Sequence changes in a nanobody designed against an anti-sigma factor antagonist

The target was an anti-sigma factor antagonist from a Poribacteria bacterium, possibly a single domain of it. The site lay toward its C-terminus, where a hydrophobic patch adjoined an acidic loop and the last helix.

Target sequence: MAVNVRHRDNVVILELNGKIFGPAALEFKRAFEEQIASCAGTPKFLVDFADVTIMGSSGLGALTGAYVSVEQKGGLVAIINVGPNIQNLMIRSKLVEQFEPFDSEEEAIDALNAE

Starting binder, a 115-residue nanobody (VHH): QVQLVESGGGLVQAGGSLRLSCAASGFTIWILNMYWYRQAPGKEREWVAAISPDGGSTEYADSVKGRFTISRDNAKNTVYLQMNSLKPEDTAVYYCYVKMRRSYWGQGTQVTVSA

Predicted structure:
């Protein structure tokens, strides 16, 4: 499974796994879209990169497309556990200020639920 | 909890140098623009410098351009301000700043430049 979905304190948590390109990136995209469509209130998302080994351009595209959809609903997307290679990829792709980067799931959930 | 902690301020004679540090905790800075501001006695807080996530784009207020250098070390979650050729007019409390959904300010570090 490219993505595991769980919920905690009104935050949808997407745990990414493995190599996120090709069919896996499509799986991630569709899971994210389904969760956005299911949100009754302001969408609050956390994407956990702890188990991601590789991310391709299609995986980044899924992430950025989801950010746009969440932002249009007034929501937020936080990220945690992003490894150095994926950090470099995201920086080079100019994804500045789209995602809120926290130290832990607990810090991310606290911040997403503030106010 | 999200925190920014400045250090490295002090008393220095005109023409001298200081290096300020800003250590972030509770969040990671690798995808964020980071900023230095300062506030002199009796004046409004003013922007000093900005740096992009990869450090490749820096901007400075005209009053400090050519004398101050902003830098970052994402692995240490820290931002720096190298201040050279200091003038009495640079006397201020210097603040580290970041904006995500919320604005976060450090407590500031005092820089005093004597004639």
């Amino acid at each position: 499974m490219a993505v595991n979905v769980r919920h905690r304190d009104n935050v949808v948590i997407l745990e990414l796994n493995g190599k996120i390109f090709g069919p896996a990136a499509l799986e991630f995209k569709r899971a994210f879209e389904e969760q956005i469509a299911s949100c009754a209130g302001t969408p609050k998302f956390l994407v956990d990169f702890a188990d991601v080994t590789i991310m391709g351009s299609s995986g980044l595209g899924a992430l950025t497309g989801a950010y746009v959809s969440v932002e249009q609903k007034g929501g937020l997307v936080a990220i945690i556990n992003v490894g150095p290679n994926i950090q470099n990829l995201m920086i080079r792709s100019k994804l500045v200020e789209q995602f809120e980067p926290f130290d832990s799931e607990e810090e991310a959930i606290d911040a997403l639920n503030a106010e | 909890q999200v925190q920014l902690v400045e250090s490295g301020g002090g008393l220095v004679q005109a023409g001298g140098s200081l290096r300020l540090s800003c250590a972030a905790s509770g969040f990671t800075i690798w995808i964020l623009n980071m900023y230095w501001y300062r506030q002199a006695p009796g004046k409004e807080r003013e922007w000093v410098a900005a740096i992009s996530p990869d450090g490749g784009s820096t901007e400075y207020a005209d009053s400090v351009k050519g004398r101050f250098t902003i830098s970052r070390d994402n692995a240490k979650n820290t931002v720096y301000l190298q201040m050279n050729s200091l003038k009495p007019e640079d006397t201020a409390v210097y603040y580290c700043y970041v904006k995500m959904r919320r604005s976060y300010w450090g407590q500031g570090t005092q820089v005093t430049v004597s004639a």

All structures and binding effects described here were computed, not measured. Residues were numbered sequentially along each chain, without an antibody numbering scheme. Each trial changed the parent sequence, meaning the best binder design up to that point.

Trial 1 made T28S/I31F in CDR1. T28 had formed a backbone hydrogen bond with target P101, and I31 had rested against target M90, L95 and P101. Predicted binding deteriorated sharply, and no reliable complex emerged. The rigid phenyl ring may have fitted poorly, although its effect could not be separated from that of the serine.

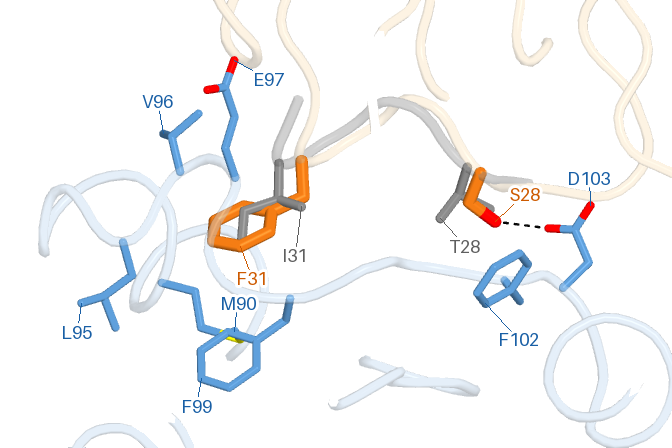
I31F and T28S near target M90, L95, F99 and D103, with old side chains in gray, new ones in orange and target residues in blue. Dashes in these pictures mark polar contacts in a single prediction; the text goes by what most predictions agree on, which may be fewer bonds.

Trial 2 combined T28N/N33G/R101P. T28 had bonded to target P101 and N33 to target E97. R101, in CDR3, had touched target L76 and hydrogen bonded to target E100, A111 and A114. The variant was expected to lose heavily to the parent sequence and could not be placed with confidence. Proline lacks both a backbone NH and arginine's reach, one plausible cause among the three changes.

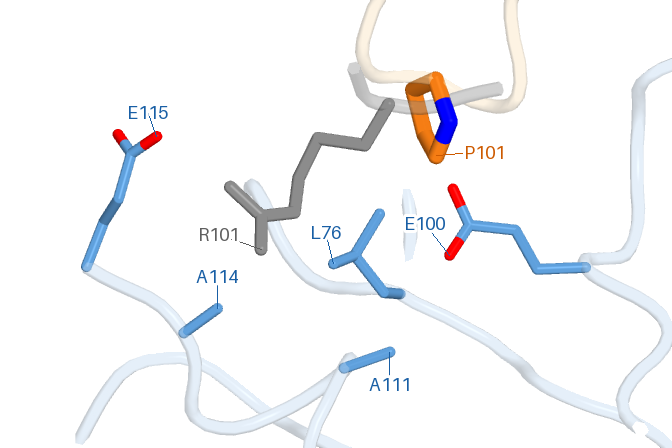
R101P overlaid on the parent pose, with target L76, E100, A111, A114 and E115.

Trial 3 tested I31K/R102N. I31 had occupied the hydrophobic patch, and R102 had formed a salt bridge with target E115. The changes made a far poorer predicted binder, with no dependable binding mode. Burying a charged lysine among nonpolar residues was a likely cost.

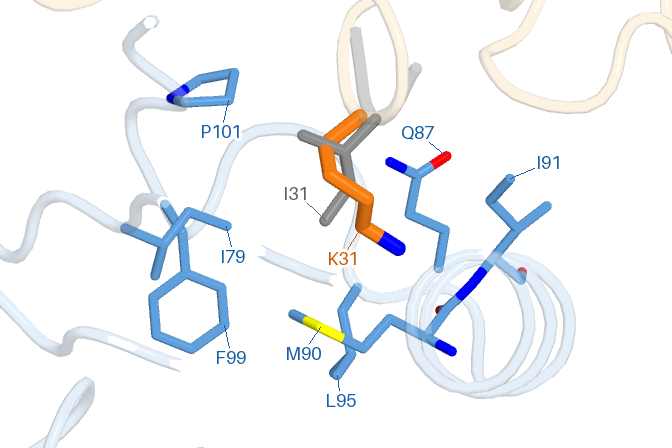
I31K overlaid on the parent pose, with target I79, M90, L95, F99 and P101.

Trial 4 introduced T28R/I31M/G55D. T28 and I31 had both met target P101, while G55 in CDR2 had no stable contact. Predicted binding improved, and this variant became the parent sequence. R28 kept the backbone bond and added a salt bridge to target D103, M31 lay against target I79, V96, F99 and P101, and D55 found no steady partner. Charge pairing and methionine's flexible fit may both have helped, despite the loss of packing between binder D54 and target I91 and between binder R102 and target E115.

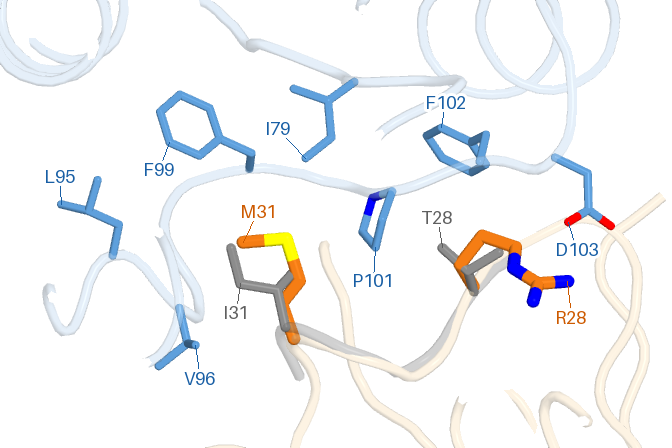
I31M and T28R with target I79, V96, F99, P101 and D103.

Trial 5 made R28D/L32Y/P53Y. R28 had paired with target D103, L32 had touched target P101, and P53 had touched target V96. Against the parent sequence, the prediction was a heavy loss, without a credible complex. An aspartate facing target D103 would be repelled, and the two tyrosines may have added crowding.

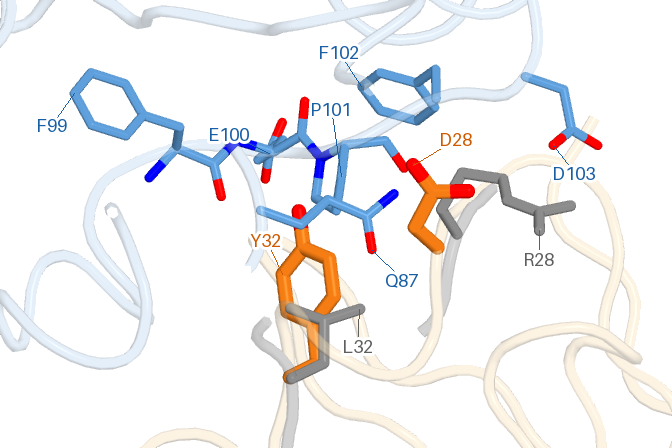
L32Y and R28D overlaid on the parent pose, with target E100, P101, F102 and D103.

Trial 6 tested F27L/L32V, at residues that had covered target F102 and P101, respectively. The result was a much poorer binder in the model, and its placement was uncertain. Both replacements were hydrophobic but smaller, suggesting that size and shape mattered along this target loop.

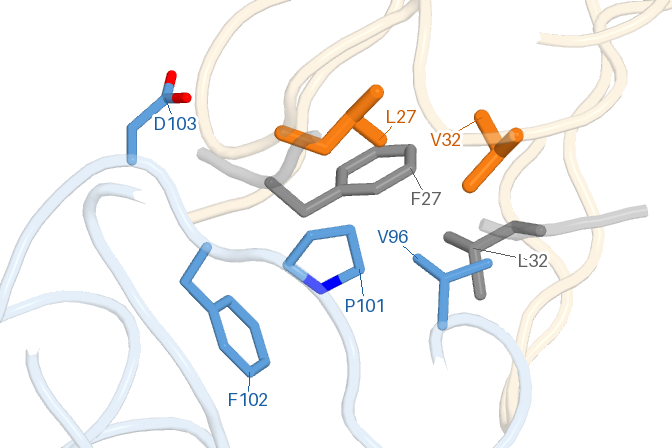
F27L and L32V with target V96, P101, F102 and D103.

Trial 7 combined G26L/R101K. The G26 backbone had hydrogen bonded to target D103, and R101 had reached the backbone of target A111 and A114 and the charge of target E115. Computed binding deteriorated greatly. L26 touched target E107 but lost the D103 bonds, and binder Q1 lost its bond to E107. K101 retained only the contacts with target L76 and E100. Glycine's backbone freedom and arginine's multiple hydrogen bond donors may each have been hard to replace.

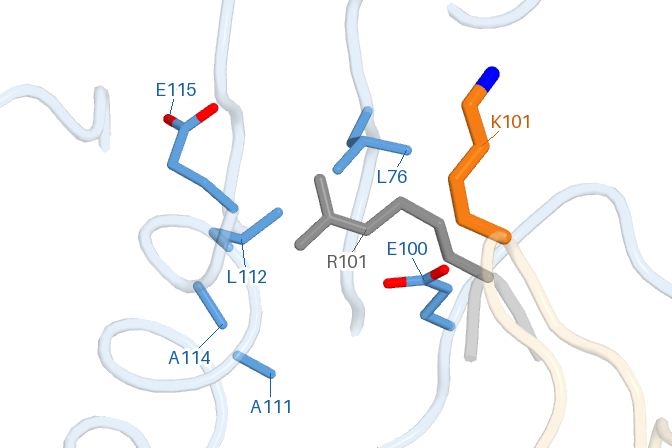
R101K with target L76, E100, A111, A114 and E115.

Trial 8 introduced R28T/W30L/R102N. R28 had paired with target D103, W30 had spanned target I79, V82, Q87, M90 and I91, and R102 had touched target A114. The variant was predicted to fall far behind the parent sequence and gave no trustworthy structure of the complex. Leucine probably could not fill the space of the indole ring, and threonine could not supply the salt bridge.

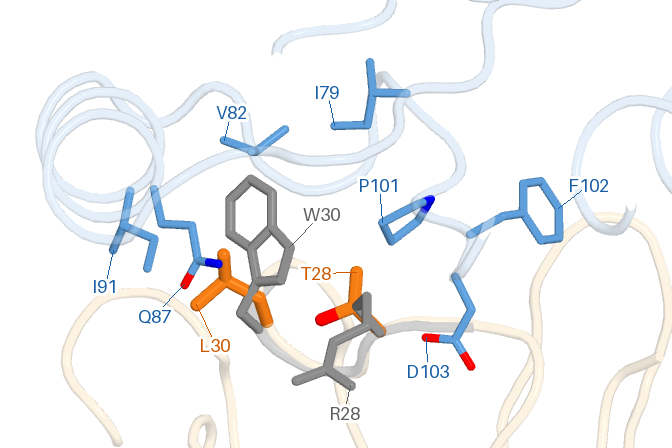
W30L and R28T overlaid on the parent pose, with target I79, V82, Q87, I91 and D103.

Trial 9 made G26K/N33Y/P53W, at residues that had contacted target D103, E97 and V96, respectively. These changes produced a poorer predicted binder. K26 kept the backbone bonds and gained a salt bridge to target E107, W53 lay across target K94, V96 and E97, and Y33 only grazed E97. The added contacts did not explain the decline, though two bulky rings near target E97 may have been awkward to accommodate.

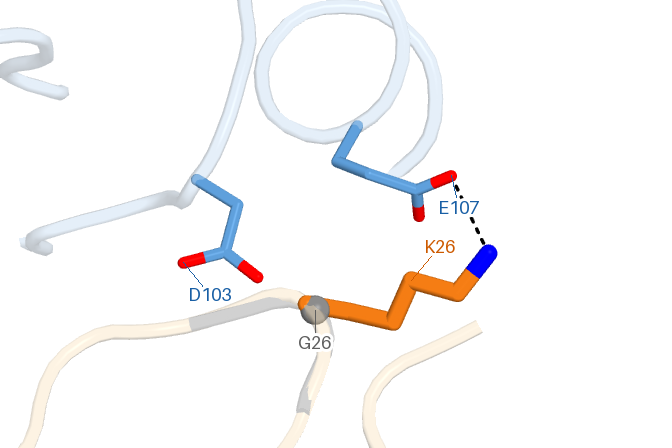
G26K with target D103 and E107.

Trial 10 tested D54V alone in CDR2, where the aspartate had only brushed target I91, K94 and V96. Modelled binding improved, and the change was carried into the parent sequence. V54 settled against target K94 and V96. A small nonpolar side chain probably suited the target valine and the lysine's aliphatic stem better than a carboxylate, which is costly to remove from water.

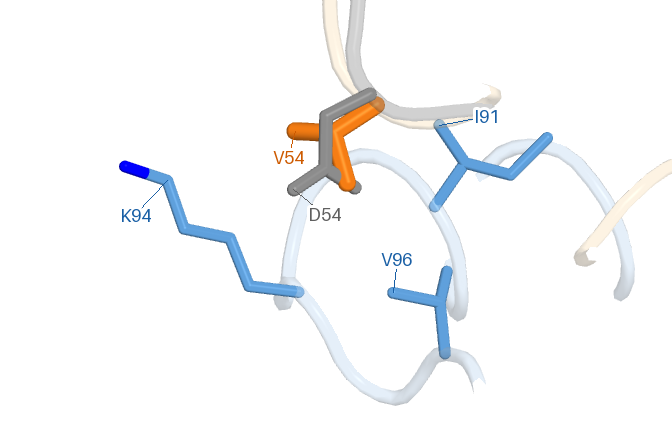
D54V with target I91, K94 and V96.

Trial 11 combined F27V/W30Q. F27 had rested on target F102, and W30 on the patch around target M90 and I91. The pair was expected to lose by a wide margin, and no well-defined complex was obtained. Removing both aromatic rings probably stripped CDR1 of much of its nonpolar contact surface.

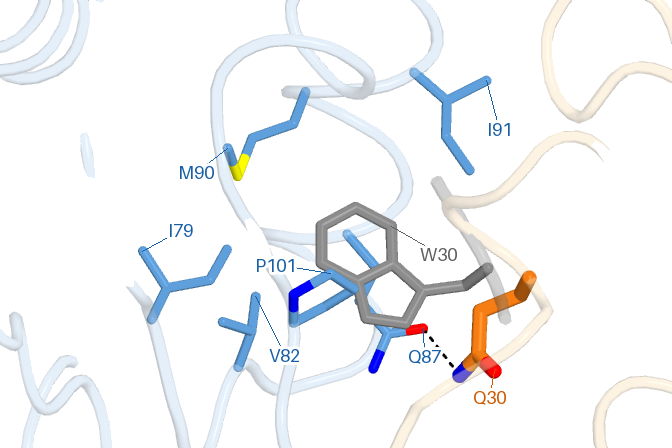
W30Q with target I79, V82, Q87, M90 and I91.

Trial 12 introduced R28Y/R101L. R28 had bonded to target P101 and D103, and R101 to target E100, A111 and A114. Relative to the parent sequence, this was a far poorer predicted binder. The nanobody shifted, bringing Y28 to target S93, K94, L95 and Q98, and L101 to target L76, A78, F102 and L112. Binder G26 lost a bond to target D103, and M31 left target I79 and V96. The arginines' polar contacts may have helped hold the original alignment.

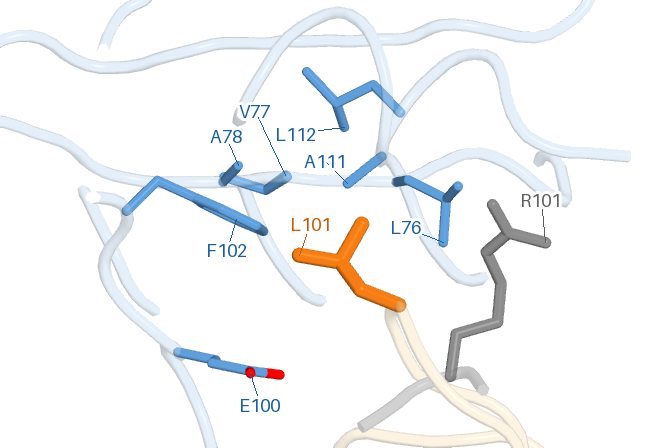
R101L with target L76, A78, E100, F102 and L112.

Trial 13 made N33T/R102L. N33 had hydrogen bonded to target E97, while R102 had touched target A114 and bonded to the backbone of target E115. Predicted binding improved, and both changes entered the parent sequence. T33 engaged E97 through both backbone and side chain, whereas L102 made only marginal contact with A114. The arginine's contacts thus appeared dispensable, but neither change could be credited alone.

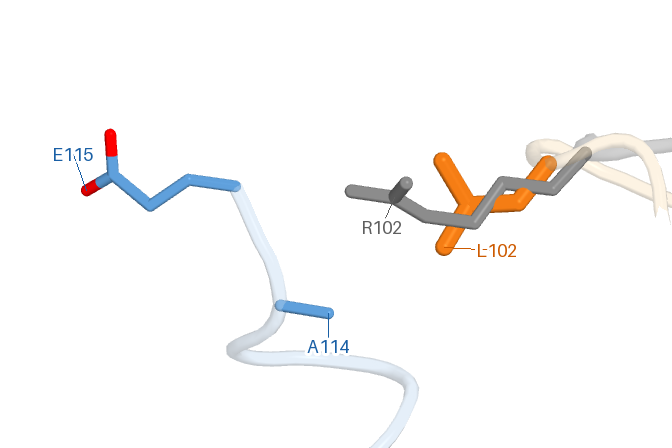
R102L with target A114 and E115.

Trial 14 tested T33K, replacing the threonine that had bonded to target E97. The variant likely tied on computed binding, and the parent sequence kept T33. K33 made no lasting target contact despite its complementary charge. This suggested that the bonds from position 33 were not essential, and cautioned against attributing the previous gain to them.

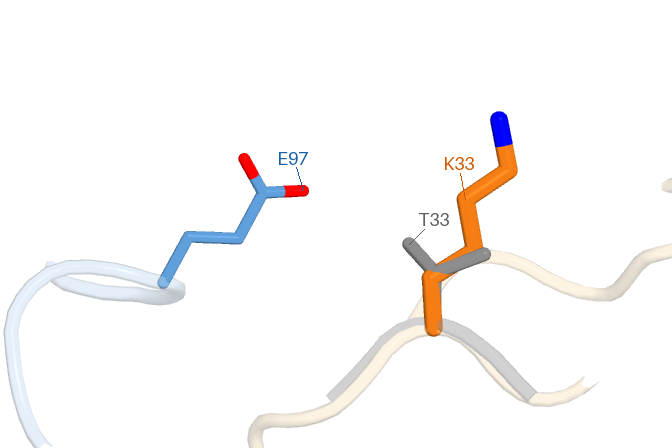
T33K with target E97.

Trial 15 introduced W30E, where the tryptophan had contacted target I79, V82, Q87, M90 and I91. This single change made a much poorer binder in the prediction. E30 held only target Q87, with a hydrogen bond. Binder R28 lost its salt bridge, and M31 exchanged target I79 and F99 for Q87. The large nonpolar ring therefore seemed both to cover the patch and to position its CDR1 neighbors.

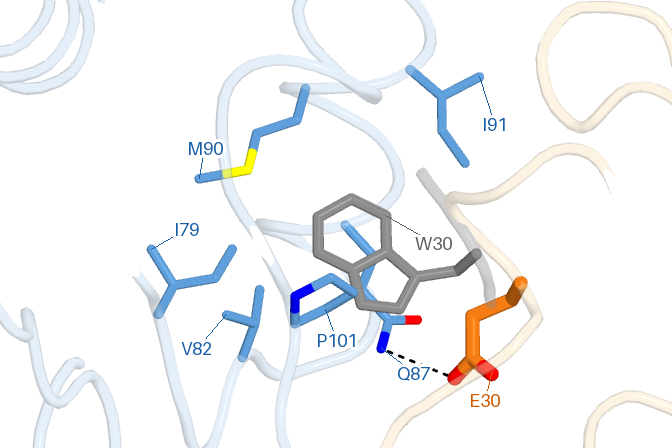
W30E with target I79, V82, Q87, M90 and I91.

Trial 16 combined G26M/L32Y. G26 had bonded to target D103, and L32 had leaned on target P101. Modelled binding deteriorated severely, leaving no reliable view of the new contacts. Tyrosine may have been too large at position 32, or methionine may have disturbed the backbone at 26, but neither was tested alone.

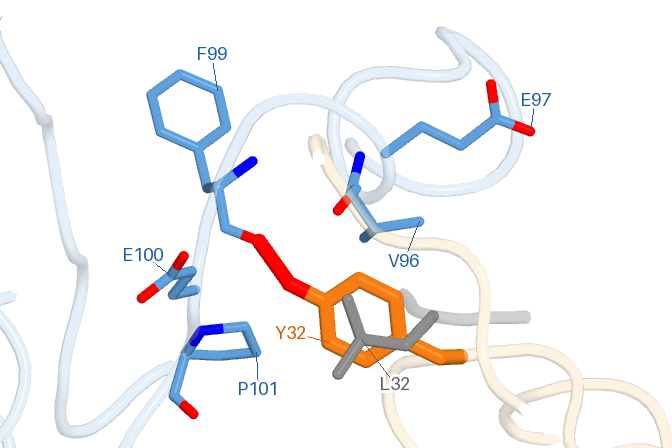
L32Y with target V96, E97, F99, E100 and P101.

Trial 17 made P53I/M100R. P53 had touched target V96, and M100 in CDR3 had lain against target E100 and F102. The variant was predicted to lose badly to the parent sequence. I53 added target I91, while R100 formed a salt bridge with target E100 and bonded to the backbone of target F99 but left F102. Binder R101 turned to target E71 and G75, giving up its bonds to E100, A111 and A114. This rearrangement may have cost more than the new charge pairs returned.

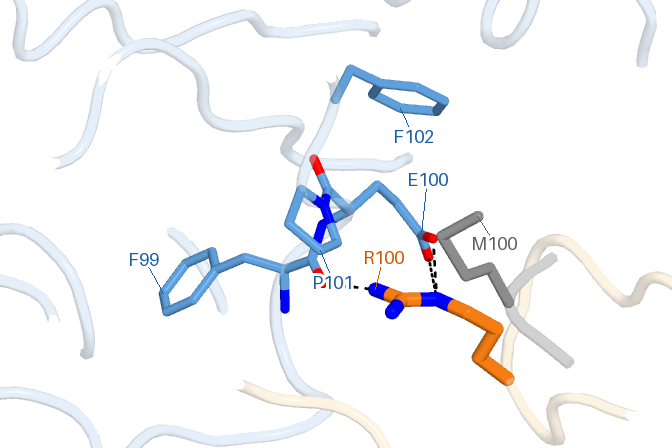
M100R with target F99, E100, P101 and F102.

Trial 18 tested F27Y, adding a hydroxyl to the ring that had contacted target F102. The change yielded a poorer predicted binder. Y27 hydrogen bonded to target E100 and touched more of that loop, but binder M100 lost target F102, and R101 lost target A111 and A114. The hydroxyl apparently gained its bond at the expense of CDR3.

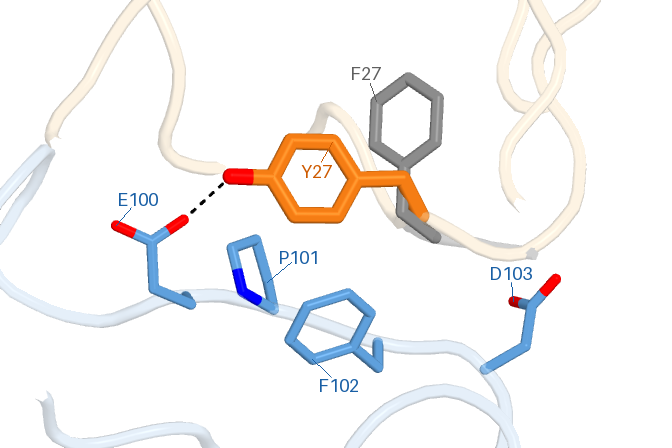
F27Y with target E100, P101, F102 and D103.

Trial 19 introduced F27L/R28L/W30F. The old residues had met target F102, D103 and the hydrophobic patch, respectively. Computed binding deteriorated steeply. L27 scarcely reached the target, L28 kept the backbone bond and packed against target P101 and F102 without a salt bridge, and F30 no longer reached target I79. Smaller side chains and the missing charge may all have contributed.

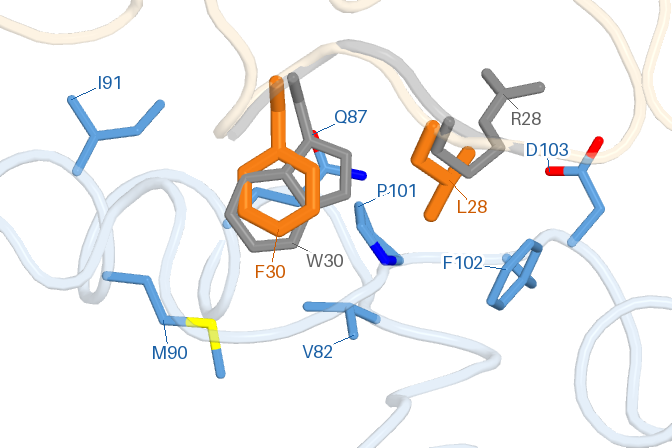
W30F and R28L with target V82, M90, I91, P101, F102 and D103.

The best design overall came from trial 13 and carried T28R/I31M/N33T/D54V/G55D/R102L. It was predicted to bind far better than the starting nanobody, with a confidently modelled interface.

Final sequence: QVQLVESGGGLVQAGGSLRLSCAASGFRIWMLTMYWYRQAPGKEREWVAAISPVDGSTEYADSVKGRFTISRDNAKNTVYLQMNSLKPEDTAVYYCYVKMRLSYWGQGTQVTVSA

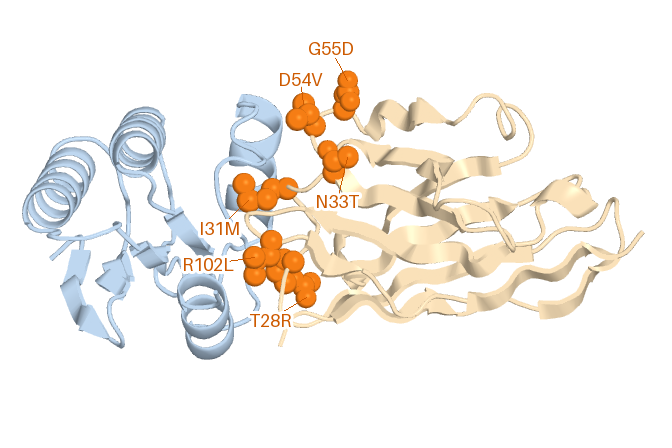
The whole final complex, with the target in pale blue, the binder in pale orange and side chains that differ from the start as orange spheres.

The predictions favored an interface carried mainly by CDR1. The target's hydrophobic patch was best matched by a large aromatic at binder position 30, a flexible nonpolar methionine at 31 and, from CDR2, a valine at 54. Along target P101 to D103, the preferred binder had backbone hydrogen bonds from G26 and R28, a positive charge at 28, phenylalanine at 27 and leucine at 32. In CDR3 it kept M100 against target E100 and F102, with R101 reaching the target's C-terminal backbone. Single changes supported the preferences at 27, 30 and 54, while the others were inferred from combined changes. Binder positions 33 and 102 appeared more tolerant.

The predictions disfavored charge at binder positions 30 and 31, smaller side chains at 27 and 30, and combinations that enlarged G26, L32 or P53 or replaced R28 or R101. New hydrogen bonds and salt bridges did not pay off when they came at the cost of the CDR1 packing or the R101 contacts.